# Minibinder designs against a Chroococcidiopsis mobilization protein

The target was a mobilization protein from Chroococcidiopsis, possibly a single domain of it.

Target sequence: MKIEKQKKNNRVTVRFNDRDYTEVKKKAKKSNTTVAEYIERSALRRELPTPPTINQVLVYQNLGKARELTFTIRNTCKLYGDRTVPTTEIMSLLEAMENHIQAAGMEAYGLGKIRTNIETATKNKEEVA

Starting binder sequence: MKSTTRKKLEKLLREVEENYDDDDDSEAYKEVIKFIKKILKSDLTISEAIKEMVDLIIDQFINDYDVSTDPVKILIQVVKIALDN

Predicted complex (target, then binder):
Amino acid sequence: MKIEKQKKNNRVTVRFNDRDYTEVKKKAKKSNTTVAEYIERSALRRELPTPPTINQVLVYQNLGKARELTFTIRNTCKLYGDRTVPTTEIMSLLEAMENHIQAAGMEAYGLGKIRTNIETATKNKEEVA
Amino acid sequence: MKSTTRKKLEKLLREVEENYDDDDDSEAYKEVIKFIKKILKSDLTISEAIKEMVDLIIDQFINDYDVSTDPVKILIQVVKIALDN
């Protein structure tokens, strides 16, 4: 094989909106590469992920478990009647519910579902306030 | 209620109100906002708050598994903050 100062004989045109192009330029600068070199390296090193699959069985199992815990809390409160409820036990049940609801959300919303940018928006709003 | 607990609940209320979409099927979020406000007004004992949270969550779970779980997570957070009082 001959070495001819880079046999790059194929040209592809890609277009970015202004926001995305600014981000690509920033990443290329961090890597001490040109934008073109950055794009080439990224494409060669990267495999596109397969589309996420929603596992409806796992969603329903986790929501079912969270539902069971909700009834457990209700029954616990009934056992105490007018007395002060057991704070430590209730907190433990709430944490278990939260874990199951989070697991169900991870399965239902997958990586392909639109998520809200609440965390990002909160940070920007704190800067303005 | 403790000052730190009040501050946590007020922050959570602001976050819910800012992200609440009135054009959506958002009765669940309206109930969450109402619930937080009741606790901030000291209208509920902790036992009453737990019972109301349970009733709200059961209504959402029993009636529709396809409903967003975000209101349920917020209800849990509210009660956890109140219990840490």
């Amino acid at each position: 094989m001959k070495i001819e100062k880079q046999k790059k004989n194929n040209r592809v045109t890609v277009r970015f909106n202004d926001r995305d192009y600014t981000e690509v330029k920033k990443k290329a600068k961090k890597s001490n590469t040109t934008v073109a070199e950055y794009i080439e390296r990224s494409a060669l090193r990267r495999e596109l992920p397969t589309p996420p699959t929603i596992n409806q069985v796992l969603v329903y199992q986790n929501l079912g478990k969270a539902r069971e815990l909700t009834f457990t809390i209700r029954n616990t409160c009934k056992l105490y009647g007018d007395r002060t409820v057991p704070t430590t036990e209730i907190m433990s049940l709430l944490e278990a519910m939260e874990n199951h609801i989070q697991a169900a959300g991870m399965e239902a919303y997958g990586l392909g579902k639109i998520r809200t940018n609440i965390e990002t928006a909160t940070k920007n709003k704190e800067e303005v306030a | 209620m403790k000052s730190t607990t009040r501050k946590k609940l007020e922050k959570l209320l602001r976050e819910v109100e800012e992200n609440y979409d009135d054009d959506d099927d958002s009765e669940a979020y309206k109930e969450v906002i109402k619930f937080i406000k009741k606790i901030l007004k000291s209208d509920l004992t902790i036992s009453e708050a737990i019972k109301e949270m349970v009733d709200l969550i059961i209504d959402q779970f029993i009636n529709d598994y396809d409903v967003s779980t975000d209101p349920v997570k917020i209800l849990i957070q509210v009660v956890k903050i109140a219990l840490d009082n």

All structures and binding effects described here were predicted by computation, and none was measured in an experiment.

Design 1. With K51L and Y65F in the starting binder, predicted affinity increased. Lys51, in the binder's third helix, had made no lasting contact, whereas Leu51 lay against target Arg74 and Cys77, probably adding buried nonpolar surface. Phe65 lost the contact Tyr65 had made with target Leu63, and binder Lys73 gained a hydrogen bond to target Gln102. Neither mutation was tested alone, and both were carried forward in the new parent.

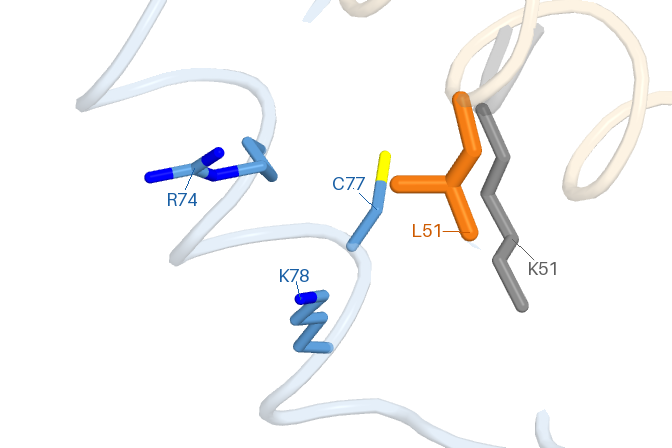
K51L beside target Arg74, Cys77 and Lys78, with the old side chain in gray, the new one in orange and target residues in blue. Dashes in these pictures mark polar contacts in a single prediction; the text counts only contacts that most of the models share.

Design 2. The combination L51E, V54L, I76R and K80F was predicted to bind worse than the parent. Glu51 formed a salt bridge with target Arg74 but left Cys77, while Leu54 reached target Met97. In the binder's fourth helix, Arg76 took over the salt bridge to target Glu98 from Lys80 but lost Ile76's contact with Met97, and Phe80 kept only target Met91. The binding pose shifted, and the new charge pairs apparently did not repay the disturbed nonpolar packing.

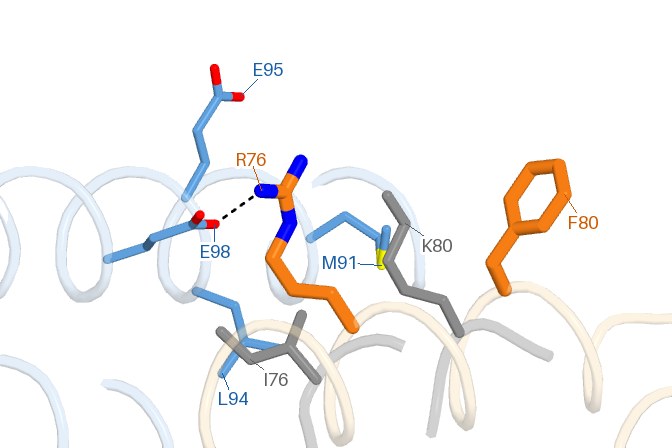
I76R and K80F near target Met91, Leu94, Glu95 and Glu98, with the parent laid onto the new pose.

Design 3. Together, D23Q, I50V, F65Y and L83P were predicted to impair binding severely, and no reliable complex emerged. In the parent, Ile50 had touched target Cys77 and Val85, and Leu83 had touched target Thr87 and Ile90; Asp23 and Phe65 had no stable partners. Proline lacks the backbone hydrogen that a helix needs, making Pro83 a plausible cause, though not a demonstrated one.

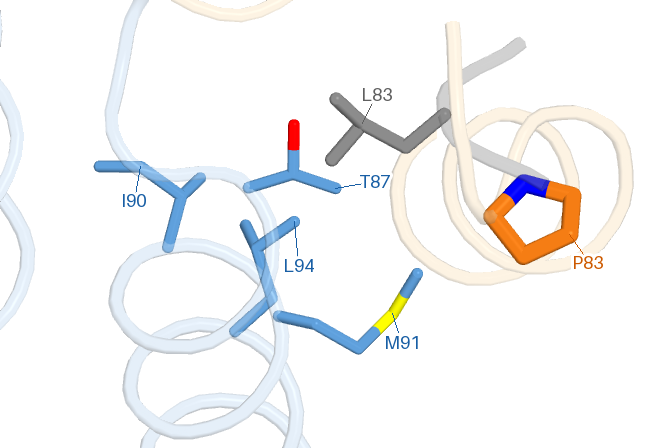
L83P near target Thr87, Ile90, Met91 and Leu94, with the variant laid onto the parent's pose.

Design 4. Predicted affinity decreased sharply with D24R, M53F, I57M and I76R, leaving the binder's placement uncertain. Loop residue Asp24 had no regular partner, but Met53 had met target Leu94, Ile57 target Thr70, and Ile76 target Leu94, Met97 and Glu98. Reshaping two central nonpolar side chains and charging a third may have spoiled their fit.

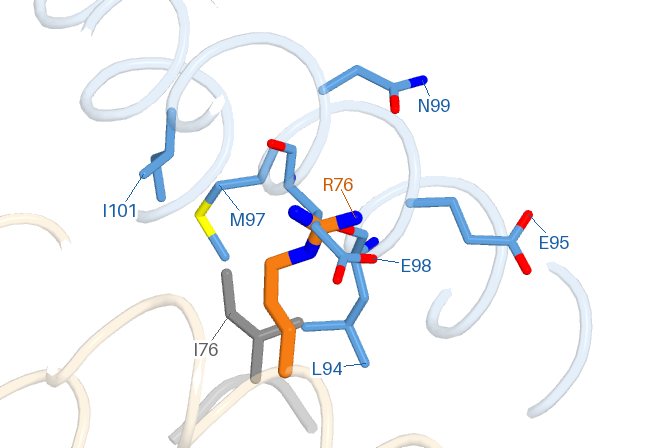
I76R among target Leu94, Met97, Glu98 and Ile101, with the variant laid onto the parent's pose.

Design 5. The pair I50W and V67F was predicted to bind far worse, and the model could not place it with confidence. Tryptophan may have been too large for the space Ile50 filled beside target Cys77 and Val85. Val67 had made no persistent target contact, but an effect from its bulkier replacement could not be excluded.

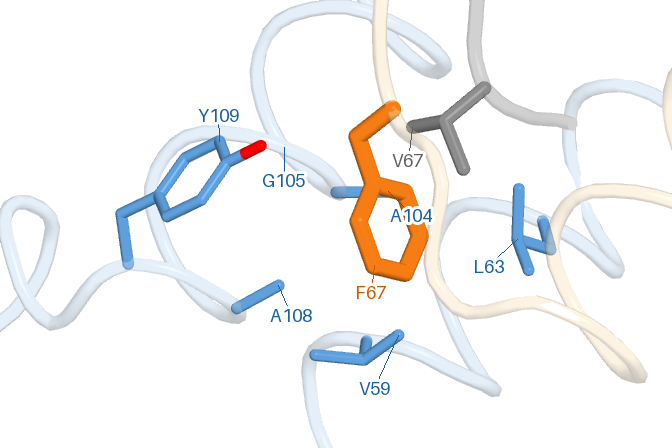
V67F near target Leu63, Ala104, Gly105 and Tyr109.

Design 6. I50M with D70E was predicted to impair binding. Met50 retained target Cys77 and Val85, and binder position 70 stayed free of the target. Elsewhere, binder Ile57, Lys73 and Val79 lost contact with target Thr70, Ile101 and Leu94, respectively. Flexible methionine may have seated the helix less well than branched isoleucine, although the local contacts did not explain the loss.

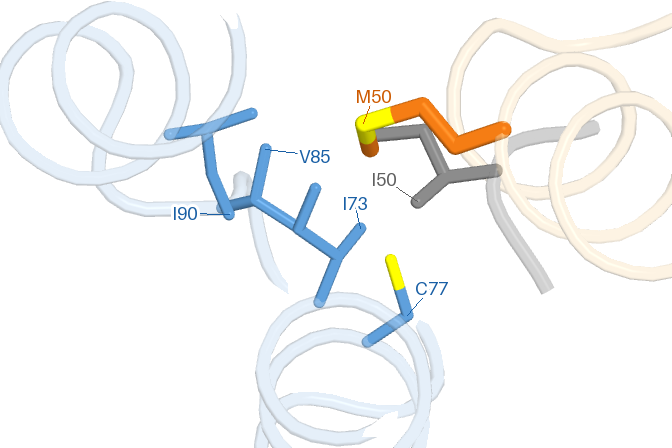
I50M beside target Ile73, Cys77, Val85 and Ile90.

Design 7. The single mutation L83F caused a large decrease in predicted affinity, with no dependable binding pose. Leu83, near the end of the fourth helix, had rested against target Thr87 and Ile90. Phenylalanine is also hydrophobic, so the likely problem was the size and flat shape of its ring.

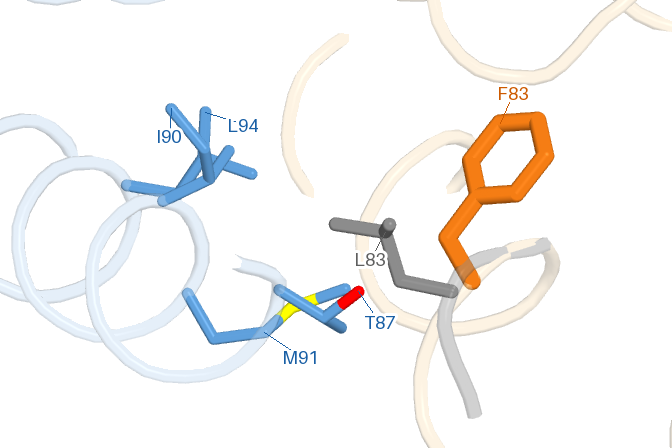
L83F beside target Thr87, Ile90, Met91 and Leu94.

Design 8. A binder carrying I58L, F61L, K80H and L83P was predicted to bind much worse and had no well-defined position on the target. Ile58 had contacted target Thr70 and Phe71, and Phe61 had spanned target Leu63 and Ile101. Histidine, shorter and mostly uncharged, would be a poor substitute in Lys80's salt bridge to target Glu98. Pro83 again replaced a sensitive leucine, so little could be inferred about the other mutations.

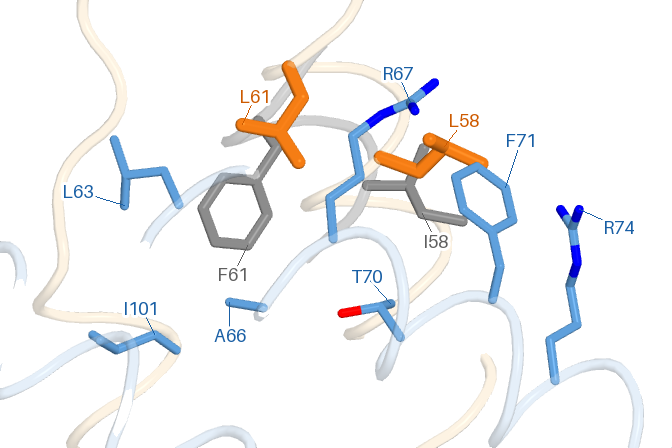
I58L and F61L near target Leu63, Thr70, Phe71 and Ile101, with the variant laid onto the parent's pose.

Design 9. With T69E alone, predicted affinity decreased. Thr69, at the start of the fourth helix, had sat against target Ile101, whereas Glu69 only grazed Ile101, Gln102 and Gly105. Binder Lys73 lost both its contact with Ile101 and its hydrogen bond to Gln102, and binder Ile57 left target Thr70. Glu69 lay one helical turn from Lys73 and may have drawn the lysine away from the target.

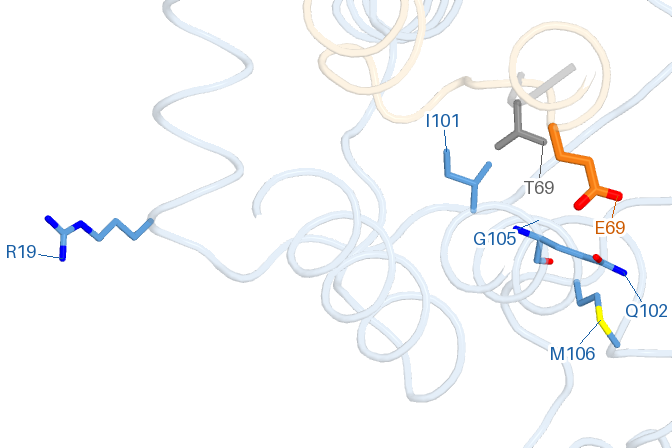
T69E beside target Ile101, Gln102 and Gly105.

Design 10. D24E and L83F were predicted to impair binding greatly, and the complex could not be modelled reliably. The loop mutation was conservative and affected a residue without stable target contacts. Replacing Leu83 beside target Thr87 and Ile90 was probably enough, as it had been in design 7.

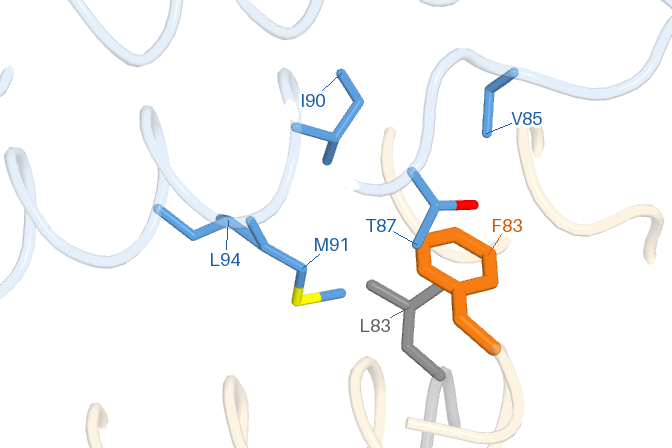
L83F near target Val85, Thr87, Ile90 and Leu94.

Design 11. Combining V54Y, F61N, F65D and L83V decreased predicted affinity steeply and gave no trustworthy pose. Tyrosine added bulk where Val54 had fitted among target Thr70, Ile73 and Arg74. Asn61 put a polar group where a ring had met target Leu63 and Ile101, Asp65 added a charge nearby, and Val83 shortened the side chain facing target Thr87 and Ile90. Any of these could have contributed.

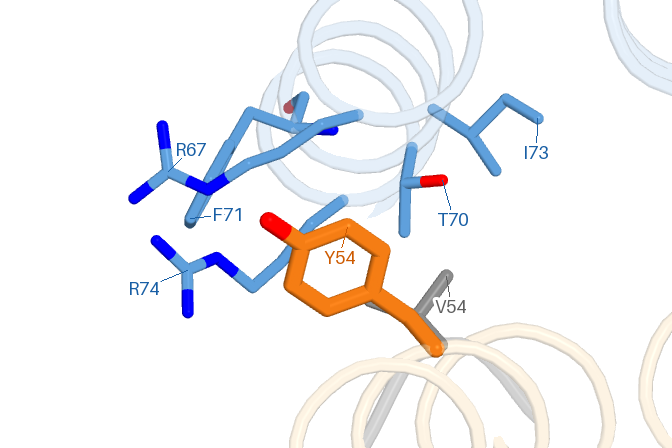
V54Y near target Thr70, Ile73 and Arg74, with the variant laid onto the parent's pose.

Design 12. The V72F variant was predicted to bind worse. Phe72 touched target Ile101 just as Val72 had, but neighboring binder Lys73 lost that residue. Binder Ile57 and Ile62 gained contacts with target Met97 and Arg67, respectively, without offsetting the loss. The ring found no additional partner and may have crowded a site that valine already filled.

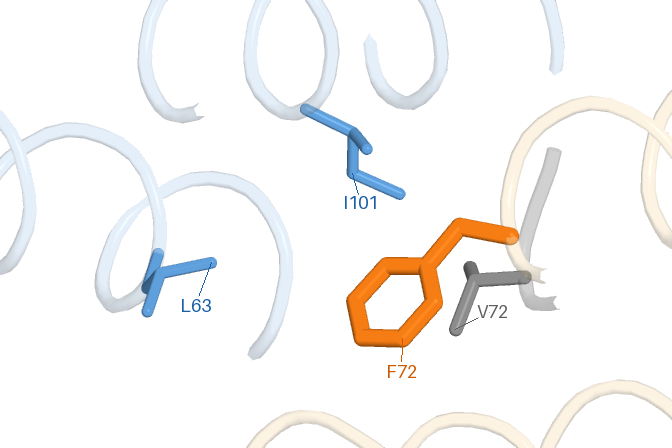
V72F beside target Leu63 and Ile101.

Design 13. L51I left predicted affinity essentially unchanged, and the parent was retained. Ile51 kept target Cys77 but lost Arg74. Along the third helix, contacts with target Thr70, Phe71 and Arg74 gave way to others with Ala66, Arg67 and Met97. These exchanges seemed to balance, suggesting that position 51 accepted either aliphatic shape.

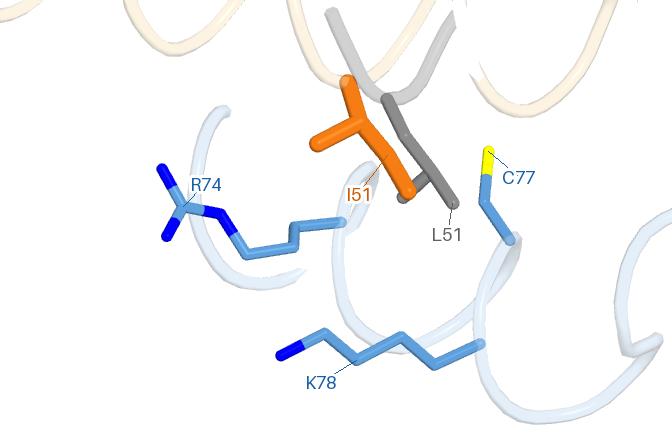
L51I beside target Arg74, Cys77 and Lys78.

Design 14. The set D23E, S47W, K73S and V79Y was predicted to bind far worse, with no credible arrangement of the two proteins. Asp23 had no lasting partner, and Ser47 had only brushed target Gly81 and Val85. Serine was probably too short to replace Lys73 against target Ile101 and Gln102, while tyrosine added bulk where Val79 had met target Leu94. The effect of Trp47 could not be separated from these changes.

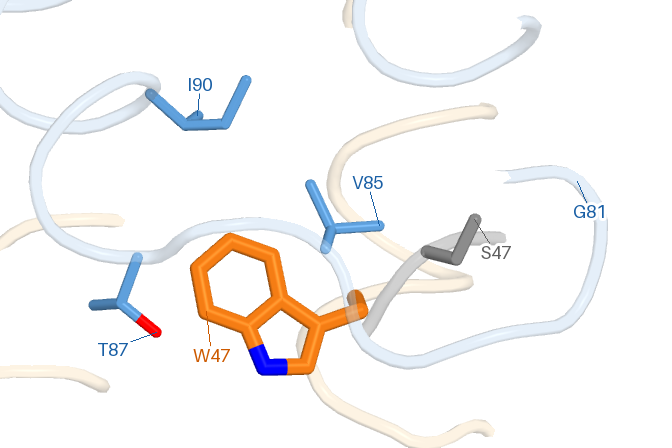
S47W near target Gly81, Val85, Thr87 and Ile90.

Design 15. Predicted affinity decreased greatly with D24P, T69V, K73N and K80M, and the binding mode was unresolved. Pro24 altered a loop without stable target contacts, and Val69 removed a hydroxyl beside target Ile101. Asn73 shortened the side chain that had reached target Gln102, and Met80 could not form a salt bridge with target Glu98. Losing both lysines may have weakened the fourth helix's hold.

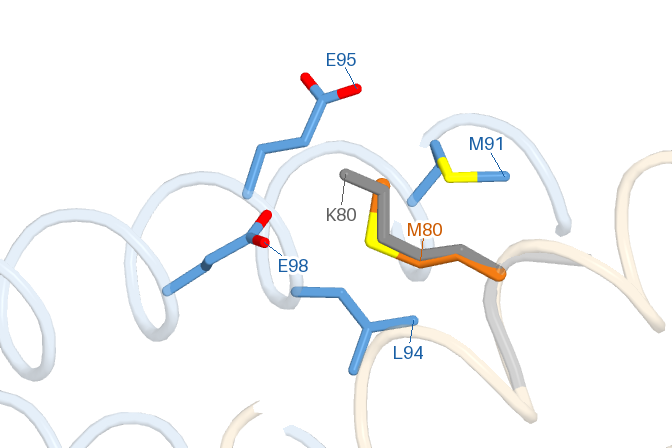
K80M near target Met91, Leu94, Glu95 and Glu98, with the variant laid onto the parent's pose.

Design 16. V72I together with L83F was predicted to impair binding heavily, again without a convincing complex. Isoleucine added just one carbon where Val72 had met target Ile101. Since Phe83 had produced a similar result alone, its fit beside target Thr87 and Ile90 was the likelier cause.

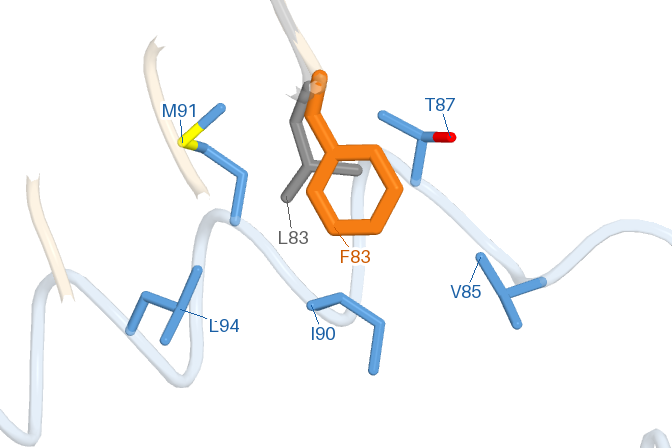
L83F near target Thr87, Ile90, Met91 and Leu94, with the variant laid onto the parent's pose.

Design 17. The loop mutation D24G made no appreciable difference to predicted affinity and was not kept. Neither Asp24 nor Gly24 engaged the target consistently, so this side chain appeared to contribute little.

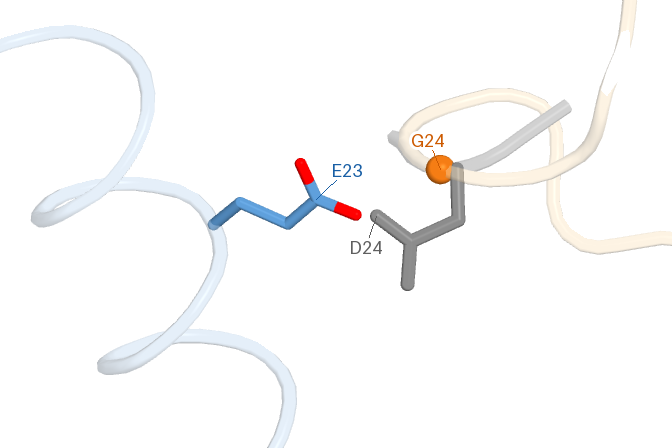
D24G with target Glu23, with the parent laid onto the new pose.

Design 18. S47Y was predicted to improve binding. Where Ser47 had only skimmed target Gly81 and Val85, Tyr47 lay across Cys77, Gly81, Asp82 and Val85, at the end of a target helix and the loop after it. Binder Ile46 also reached Val85, although Leu51 left Cys77 and Lys73 kept only its hydrogen bond with target Gln102. Glycine's lack of a side chain probably gave the ring room to cover this edge of the site. This design became the parent.

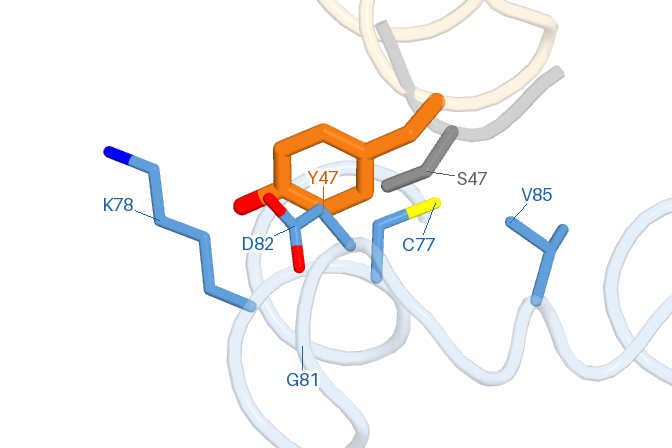
S47Y beside target Cys77, Gly81, Asp82 and Val85.

Design 19. With I58D, F61I, T69E and K73L, the binder was predicted to bind better than the parent, and all four mutations were kept. Asp58 traded Ile58's contact with target Phe71 for a salt bridge to target Arg67. Ile61 retained target Leu63, Ala66 and Ile101 and added Arg67. Leu73 gave up the hydrogen bond to target Gln102 but lay against Glu98, Ile101 and Gln102, while Glu69 met target Ile101 and Gly105. Binder Asp55 gained a salt bridge to target Arg74, and Tyr47 lost target Val85. T69E had been unfavorable alone and was perhaps tolerated here because there was no Lys73 to disturb, but no single mutation could be credited.

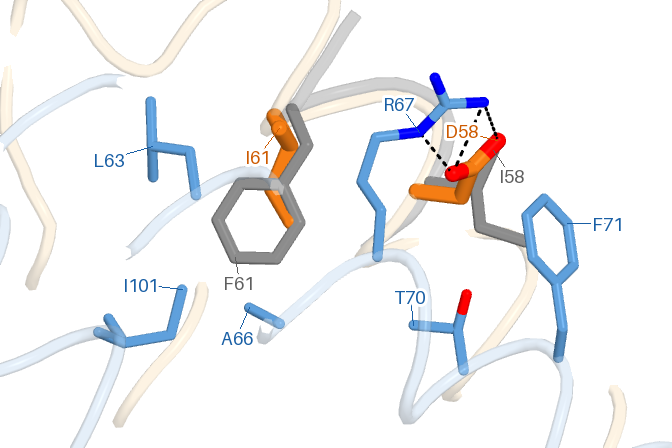
F61I and I58D near target Leu63, Ala66, Arg67, Phe71 and Ile101, with the parent laid onto the new pose.

Design 19 was the best overall and was predicted to bind far better than the starting binder, through a confidently modelled interface. It carried S47Y, K51L, I58D, F61I, Y65F, T69E and K73L.

Final binder sequence: MKSTTRKKLEKLLREVEENYDDDDDSEAYKEVIKFIKKILKSDLTIYEAILEMVDLIDDQIINDFDVSEDPVLILIQVVKIALDN

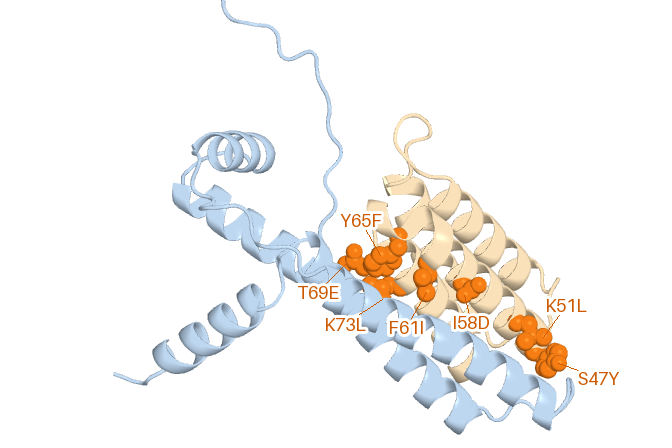
The final complex, with the target in pale blue, the binder in pale orange and side chains that differ from the start as orange spheres.

The predictions favored a binder whose third and fourth helices presented mostly aliphatic side chains to the target's helical face. In the third helix, Ile50, Val54 and Ile57 covered target Thr70, Ile73, Cys77 and Met97, with leucine or isoleucine at position 51 alongside. Binder Met53, Ile76 and Val79 surrounded target Leu94, and Leu83 fitted against target Thr87, Ile90 and Met91. Binder Ile61, Phe65, Val72 and Leu73 gathered around target Ile101, while the backbone of binder Val67 and Ser68 formed hydrogen bonds with target Tyr109.

Around this core, the predictions favored tyrosine at binder position 47, over the target's Gly81 loop. The best design also matched the target's charges, pairing binder Asp55 with Arg74, Asp58 with Arg67 and Lys80 with Glu98, although these pairs were not tested singly.

The clearest things to avoid were phenylalanine at binder positions 72 and 83, and Glu69 while Lys73 remained. Every design that replaced Leu83 was predicted to bind far worse. Larger side chains at positions 50, 53, 54 and 79, arginine at 76 and replacement of Lys80 appeared only in unfavorable combinations, so the evidence against each was less direct.